How does a binder grip a patch of beta strands where greasy side chains sit among charged and polar ones? Covering the grease releases water, but polar groups covered along with it need new partners. That is the problem facing a nanobody against this TIGR04076 family protein from Clostridia. Every structure and outcome here is computed, not measured.

Target: MGRVRITVLHKSFFPELANTYLTDGDAVGPCDLLEEGQVYLYEGDGEKPTGFCPWAWADLFRYVCALAAGADYSPWHKQAGAQLRCCSDGVRPVAFYLERID

Starting nanobody: QVQLQESGGGLVQAGGSLRLSCAASGSNFSSLSFGWYRQAPGKEREFVAGILTPVLTLYADSVKGRFTISRDNAKNTVYLQMNSLKPEDTAVYYCAVPDPDANLKELALEEKYEYWGQGTQVTVSS

Here is the predicted structure of the unmutated complex.
């Protein structure tokens, strides 16, 4: 099983959706748990990296495991052994870049 | 395990341009992050630019807008395009590879780097 690097690429935010559907939506902003440029390392052991978001982990786990096992999404993705994913937050999703590193 | 070889240094007039190259071998290139550092005579080695992914780059304030870091995974090469060069840019330039868990801001921390090239001299005349 290879190791997989998870990089926080981009924090999205849809303020119109927050204002329309969330209580106190005008006080809602981008994800406050993760910062762009943060890096987390999956060690191939089935465990969430320390400090990573448990919700995003649930969304990403199967993709992380597939990459660790050798999945290759080229030419759909330009880089072999990598995939762009996001968490499932409806108003402030975070985009992650997943790379098998060995 | 990772070997790095810089090239492209030389003498250039102020206002000119150079492109440095860093060829990497001994590991899967696409999985590596990179930093460029420089050291002028009698000074501490300082961060210039880093690249974590094709989109995530970090620049020292002194080079922002003038230098561009990039990579070509097909050629196993990292580049530093240096424009509008100044005499203050005179230094030996090093490429380096950090720990795989280094985040974007940590590319500016010299202690996060395991592998270093031998350096290439850039001299900017006035």
């Amino acid at each position: 099983m290879g190791r997989v690097r998870i990089t926080v690429l981009h924090k999205s935010f849809f303020p119109e959706l927050a204002n329309t559907y969330l209580t106190d939506g005008d006080a809602v902003g981008p994800c406050d748990l993760l910062e762009e440029g943060q890096v987390y390392l999956y060690e191939g052991d089935g465990e969430k990296p320390t400090g990573f978001c448990p919700w995003a982990w649930a969304d990403l786990f199967r993709y992380v495991c597939a990459l660790a096992a050798g999945a290759d999404y080229s030419p759909w993705h330009k880089q072999a052994g990598a995939q762009l994913r996001c968490c499932s937050d409806g108003v402030r999703p975070v985009a992650f870049y997943l790379e098998r590193i060995d | 395990q990772v070997q790095l070889q810089e090239s492209g240094g030389g003498l250039v007039q102020a206002g000119g341009s150079l492109r440095l190259s860093c060829a990497a071998s001994g590991s899967n290139f696409s999985s590596l992050s990179f930093g460029w550092y420089r050291q002028a005579p009698g000074k501490e080695r300082e961060f210039v630019a880093g690249i974590l992914t094709p989109v995530l780059t970090l620049y020292a304030d002194s080079v922002k807008g003038r230098f561009t870091i990039s990579r070509d995974n097909a050629k196993n090469t990292v580049y530093l395009q240096m424009n509008s060069l100044k005499p203050e840019d005179t230094a030996v330039y090093y490429c380096a590879v950090p720990d795989p868990d280094a985040n974007l801001k940590e590319l500016a921390l010299e202690e996060k780097y395991e592998y270093w090239g031998q350096g290439t001299q850039v001299t900017v005349s006035s």

Numbering runs sequentially along each chain, with no antibody scheme. Each step makes replacements in the template, the best nanobody so far, whose binding loops are CDR1, CDR2 and CDR3.

## Step 1: A longer acid

Q: CDR3's Asp101 grazes target Val39 and Leu41. Is Asp101Glu positive, negative or null for affinity?

A: Null, the prediction says, so the template stays. Glutamate only brushes target Val39, apparently gaining nothing from its reach.

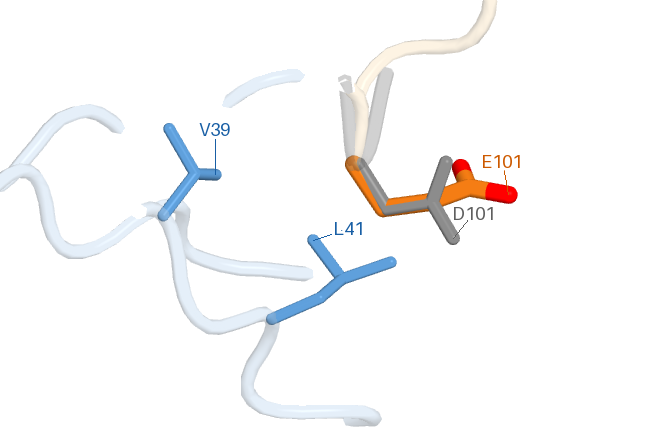
Asp101Glu (old side chain gray, new orange) beside target Val39 and Leu41 (blue). In every panel, a dashed line is a polar contact in that particular model; a bond that most other predictions lack is treated as absent in the text.

## Step 2: Tyrosine in CDR1

Q: Binder Ser33 just reaches target Arg5. Any binding penalty from Ser33Tyr?

A: Yes, a predicted penalty. Tyrosine hydrogen-bonds to target Arg5 and Thr7 and lies against Arg5 and Val39, while binder Leu52 loses that valine. The new bonds may not repay the cost of stripping water from the hydroxyl.

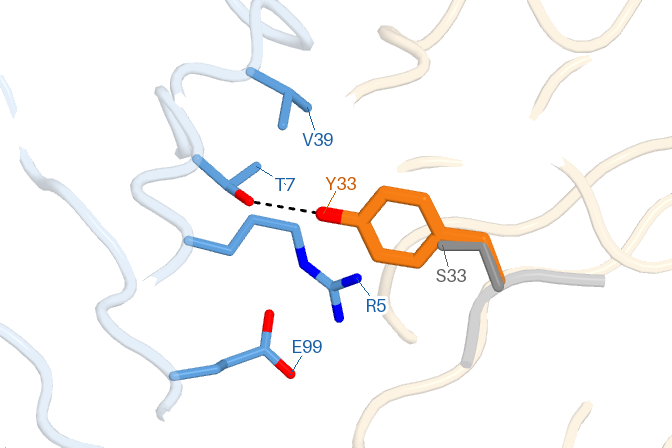
Ser33Tyr with target Arg5, Thr7 and Val39.

## Step 3: A ring and an acid

Q: Binder Ser33 skims target Arg5, and CDR3's Asn103 rests on target Gln38 and Val39. Does Ser33Phe/Asn103Glu damage binding?

A: It doesn't; modelled binding improves, and both replacements enter the template. Phenylalanine covers target Arg5 and Val39, while glutamate keeps asparagine's contacts and hydrogen-bonds to Val39's backbone. Either gain could outweigh the packing lost by binder Ser31 and Leu52.

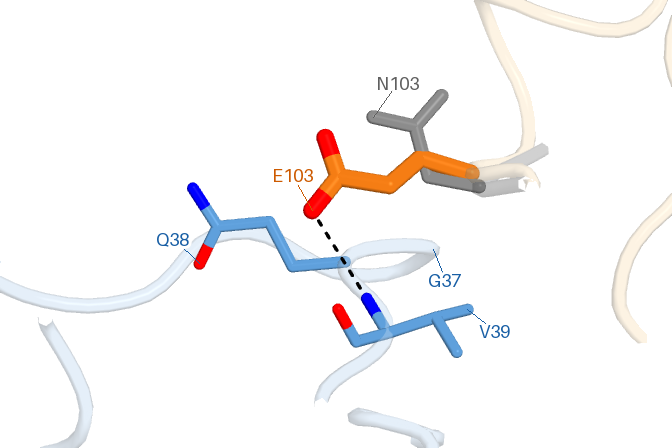
Asn103Glu with target Gly37, Gln38 and Val39.

## Step 4: Two leucines

Q: CDR1's Leu32 grazes target Arg5; CDR3's Leu104 sits against target Gly37, their backbones hydrogen-bonded. How does Leu32Phe/Leu104Glu change binding?

A: It erodes predicted binding severely. No reliable bound arrangement emerges, so contacts cannot tell us which replacement is responsible.

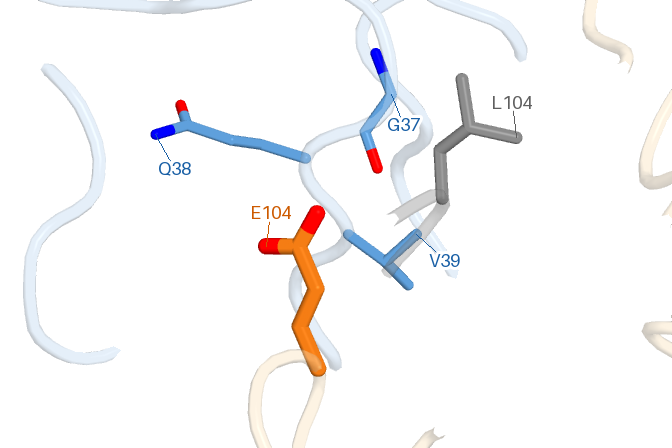
Leu104Glu, overlaid on the template's pose, with target Gly37, Gln38 and Val39.

## Step 5: Valine in CDR2

Q: Binder Leu56 spans target Leu9 and Gly37. What is the binding outcome of Leu56Val?

A: Greatly impaired binding, as modelled. Valine keeps target Leu9 but loses Gly37, suggesting that leucine's reach or shape matters.

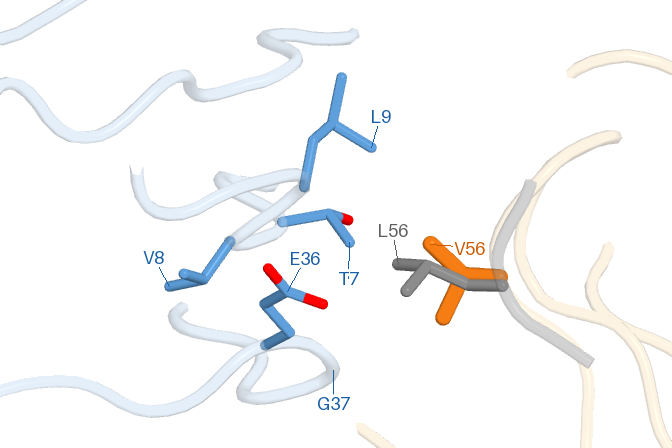
Leu56Val with target Leu9, Glu36 and Gly37.

## Step 6: Removing a charge

Q: Binder Asp101 now rests against target Leu41. What's the binding verdict on Asp101Leu?

A: Favorable: stronger predicted binding, and a new template. Leucine meets the same residue, and a hydrocarbon probably suits that greasy neighbor better than either acid does.

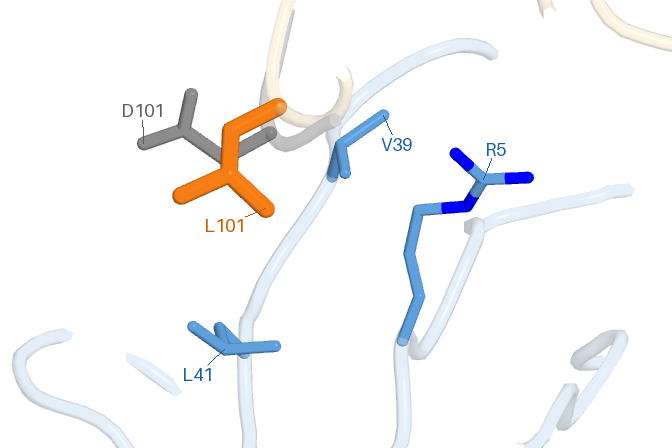
Asp101Leu with target Arg5, Val39 and Leu41.

## Step 7: Around the arginine

Q: Binder Phe33 covers target Arg5 and Val39, and the backbone of CDR3's Pro100 hydrogen-bonds to that arginine. How does Phe33Asn/Pro100Val rate for affinity?

A: Negative, by prediction. Asparagine hardly reaches target Arg5, while valine keeps the backbone bond and adds target Ile101. CDR2's contacts shift too, so the missing ring is only one plausible cause.

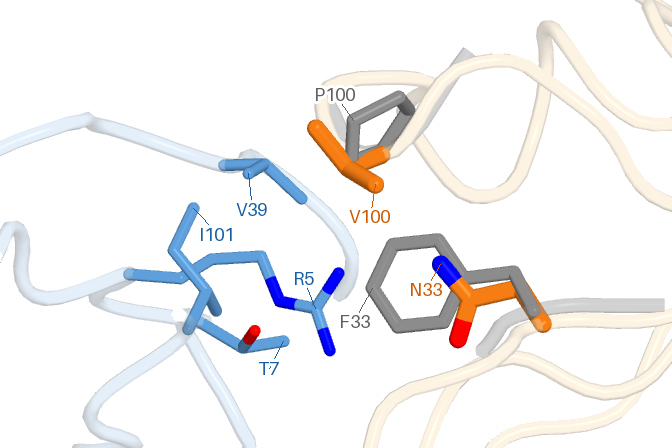
Phe33Asn/Pro100Val with target Arg5, Val39 and Ile101.

## Step 8: A ring in CDR3

Q: Binder Leu101 leans on target Leu41. Any binding penalty from Leu101Phe?

A: Yes, a computed penalty, although the ring touches target Arg5, Val39, Leu41 and Ile101. The contacts don't explain this; perhaps the rigid ring fits less comfortably.

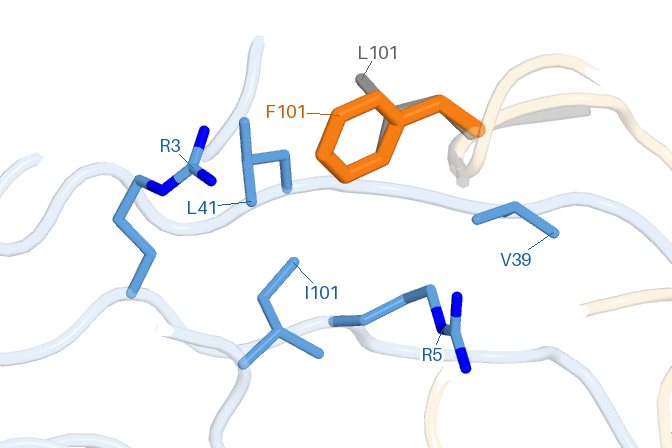
Leu101Phe with target Arg5, Val39, Leu41 and Ile101.

## Step 9: Two carboxylates

Q: Binder Leu56 touches target Leu9 and Gly37; binder Glu103 lies along target Gln38 and bonds to Val39's backbone. Does Leu56Glu/Glu103Asp damage binding?

A: It does; predicted binding suffers badly. The new glutamate loses target Gly37 and approaches negatively charged target Glu36, while the shorter aspartate keeps its packing but drops the hydrogen bond. Repulsion and lost reach may both contribute.

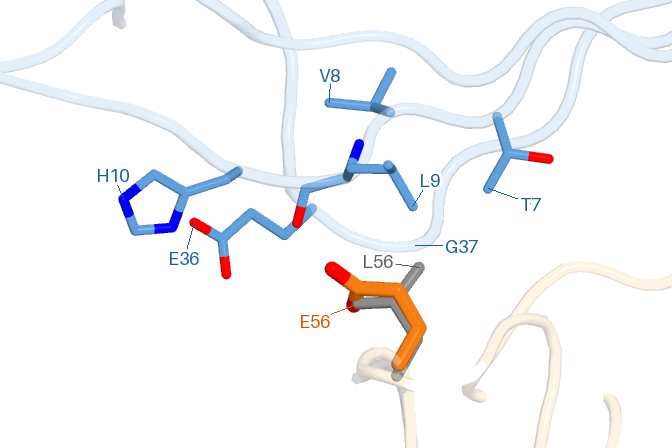
Leu56Glu with target Leu9, Glu36 and Gly37.

## Step 10: Proline at 103

Q: Binder Glu103 contacts target Gln38 and Val39, bonding to the latter's backbone. How does Glu103Pro change binding?

A: It sharply erodes expected binding, leaving no dependable model of the complex. Proline's side chain cannot make that bond and may also distort the loop.

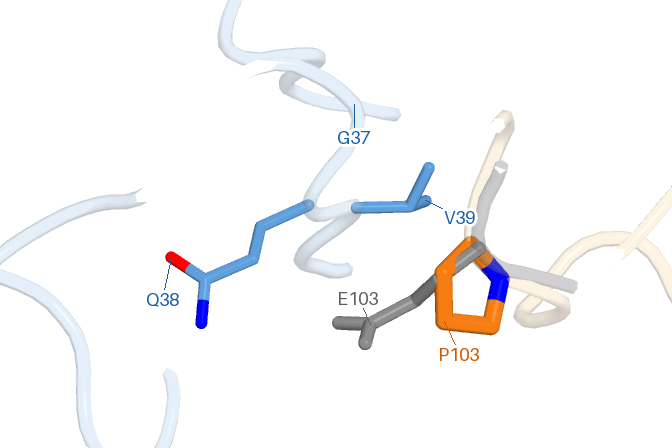
Glu103Pro with target Gly37, Gln38 and Val39.

## Step 11: Moving the branch point

Q: CDR2's Leu52 and Leu56 both touch target Gly37, and the latter also meets target Leu9. What is the outcome of Leu52Val/Leu56Ile?

A: Heavily impaired binding in the model. Valine loses target Gly37 and merely skims Thr7, while isoleucine keeps both contacts. Branching next to the backbone may suit this loop poorly, though the two effects cannot be separated.

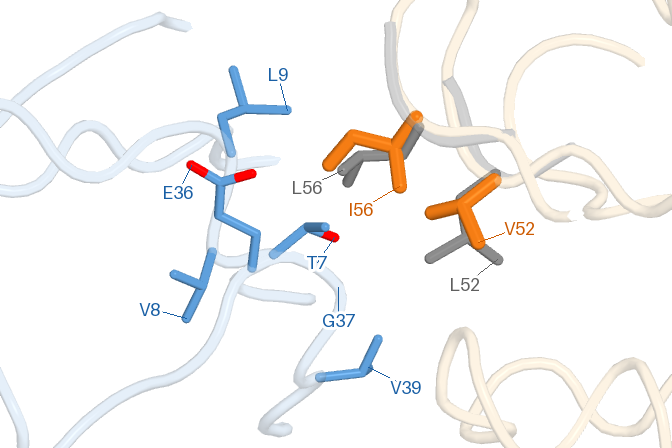
Leu52Val/Leu56Ile with target Thr7, Leu9 and Gly37.

## Step 12: Methionine in CDR2

Q: Binder Leu52 sits against target Gly37. What's the verdict on Leu52Met?

A: Indifferent: no real predicted change, so leucine stays. Flexible methionine keeps that contact and seems an adequate substitute, although binder Phe33 loses target Val39 and binder Leu56 loses target Gly37.

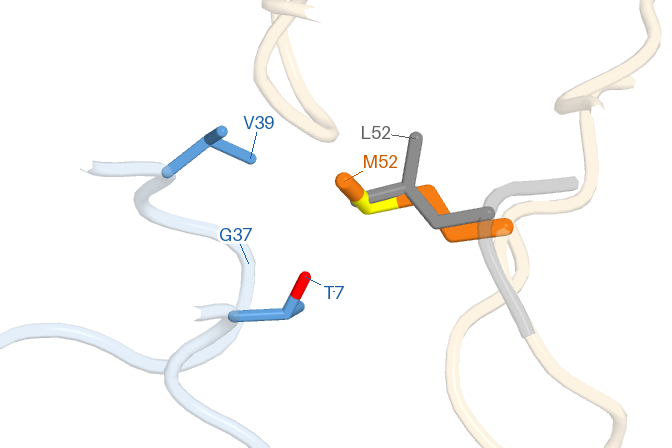
Leu52Met with target Thr7, Gly37 and Val39.

## Step 13: Polar groups in CDR1

Q: Binder Ser30 touches target Gln79, and binder Phe33 covers target Arg5 and Val39. Is Ser30Arg/Phe33Tyr positive, negative or null?

A: Negative for predicted affinity. Arginine keeps target Gln79 and bonds to Lys78's backbone; tyrosine bonds to target Arg5 and Thr7 but loses Val39. Step 2 makes the hydroxyl a suspect, without clearing the arginine.

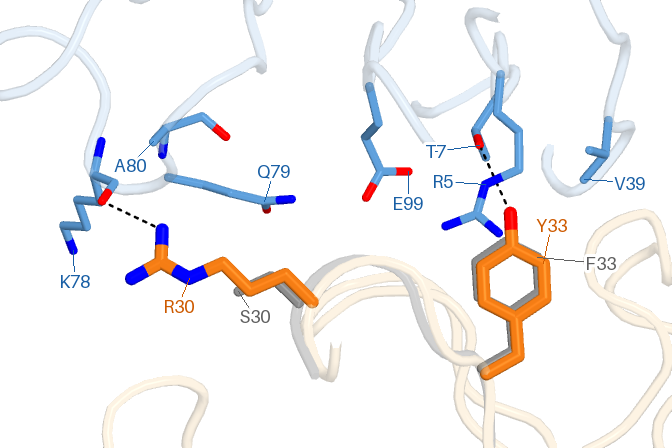
Ser30Arg/Phe33Tyr with target Arg5, Thr7, Lys78 and Gln79.

## Step 14: Proline at 104

Q: Binder Leu104 pairs backbone to backbone with target Gly37. Any penalty from Leu104Pro?

A: Yes, a large predicted one, and the nanobody's placement becomes uncertain. Proline lacks a backbone NH and restricts the loop's shape, either of which could break the pairing.

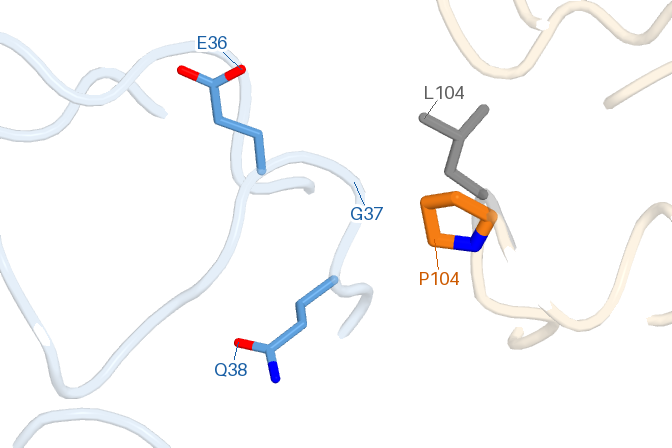
Leu104Pro with target Glu36, Gly37 and Gln38.

## Step 15: Threonine at 33

Q: Binder Phe33 lies across target Arg5 and Val39. Does Phe33Thr damage binding?

A: It does; computed binding suffers greatly. Threonine only grazes target Arg5. Binder Leu52 picks up target Thr7 and Val39, while binder Leu56 loses target Gly37. That rearrangement apparently cannot replace the ring.

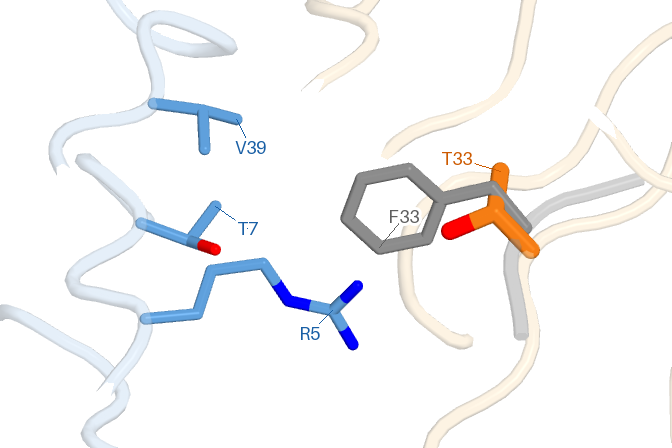
Phe33Thr with target Arg5, Thr7 and Val39.

## Step 16: Neighboring serines

Q: Binder Ser30 touches target Gln79, and binder Ser31's backbone bonds to target Arg5. How does Ser30Val/Ser31Asp change binding?

A: It leaves predicted binding about as is, and the template stands. Both contacts persist. Aspartate adds target Ile101, perhaps offset by binder Phe33 losing target Val39.

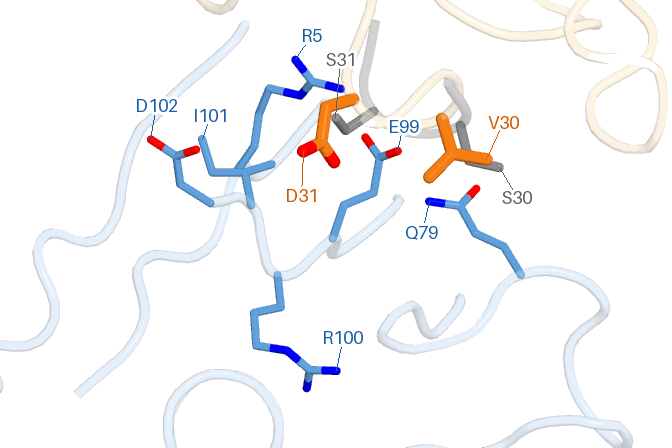
Ser30Val/Ser31Asp with target Arg5, Gln79 and Ile101.

## Step 17: One methyl group

Q: CDR1's Ser31 uses its backbone to hold target Arg5. What is the binding outcome of Ser31Thr?

A: Improved binding, as predicted, and the replacement is kept. Threonine preserves the bond and meets target Ile101 with no contact lost elsewhere. Its extra methyl probably suits that hydrophobic side chain.

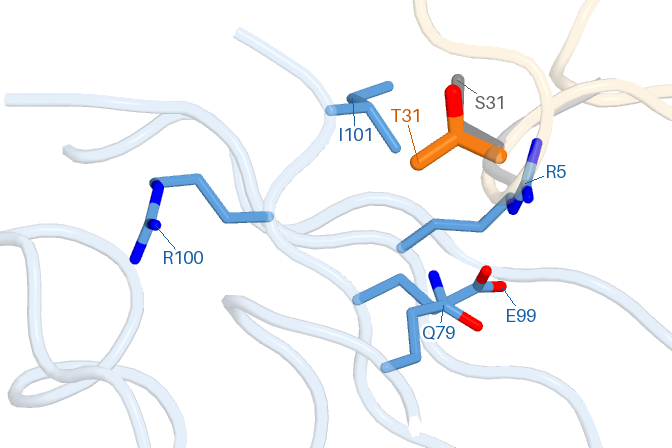
Ser31Thr with target Arg5, Gln79 and Ile101.

## What this target wants

The best design carries Ser31Thr/Ser33Phe/Asp101Leu/Asn103Glu. Its predicted binding is far better than the starting nanobody's, and its interface is confidently modelled.

Final nanobody: QVQLQESGGGLVQAGGSLRLSCAASGSNFSTLFFGWYRQAPGKEREFVAGILTPVLTLYADSVKGRFTISRDNAKNTVYLQMNSLKPEDTAVYYCAVPDPLAELKELALEEKYEYWGQGTQVTVSS

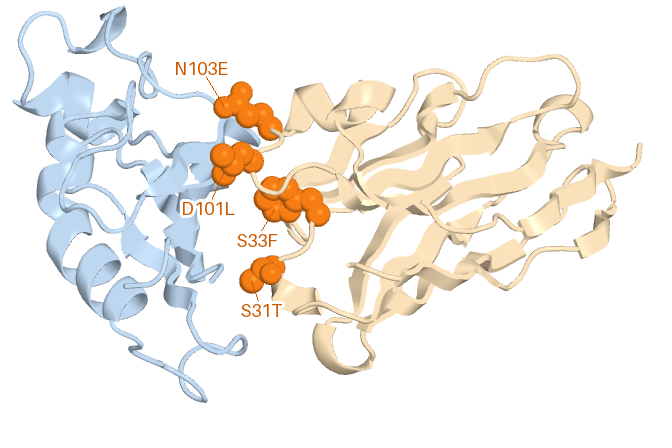
The final complex, with the target pale blue, the binder pale orange and changed side chains as orange spheres.

The predictions favor hydrophobic side chains of particular shapes. Binder position 33 prefers phenylalanine over target Arg5 and Val39, and position 101 prefers leucine against target Leu41. Threonine suits position 31, beside target Ile101. In CDR2, leucine at 56 spans target Leu9, Glu36 and Gly37, while 52 accepts leucine or methionine.

They also favor hydrogen bonds involving backbone: binder Glu103 reaches target Val39's main chain, binder Leu104 pairs with target Gly37, and the backbones of binder Thr31 and Pro100 hold target Arg5.

On the binder, they disfavor proline at 103 or 104, tyrosine or small polar residues at 33, valine at 56 and phenylalanine at 101. An acid near target Glu36 looks risky too, though it appears only in a paired replacement. Extra contacts alone are a poor guide, since several variants gain them and still lose predicted affinity.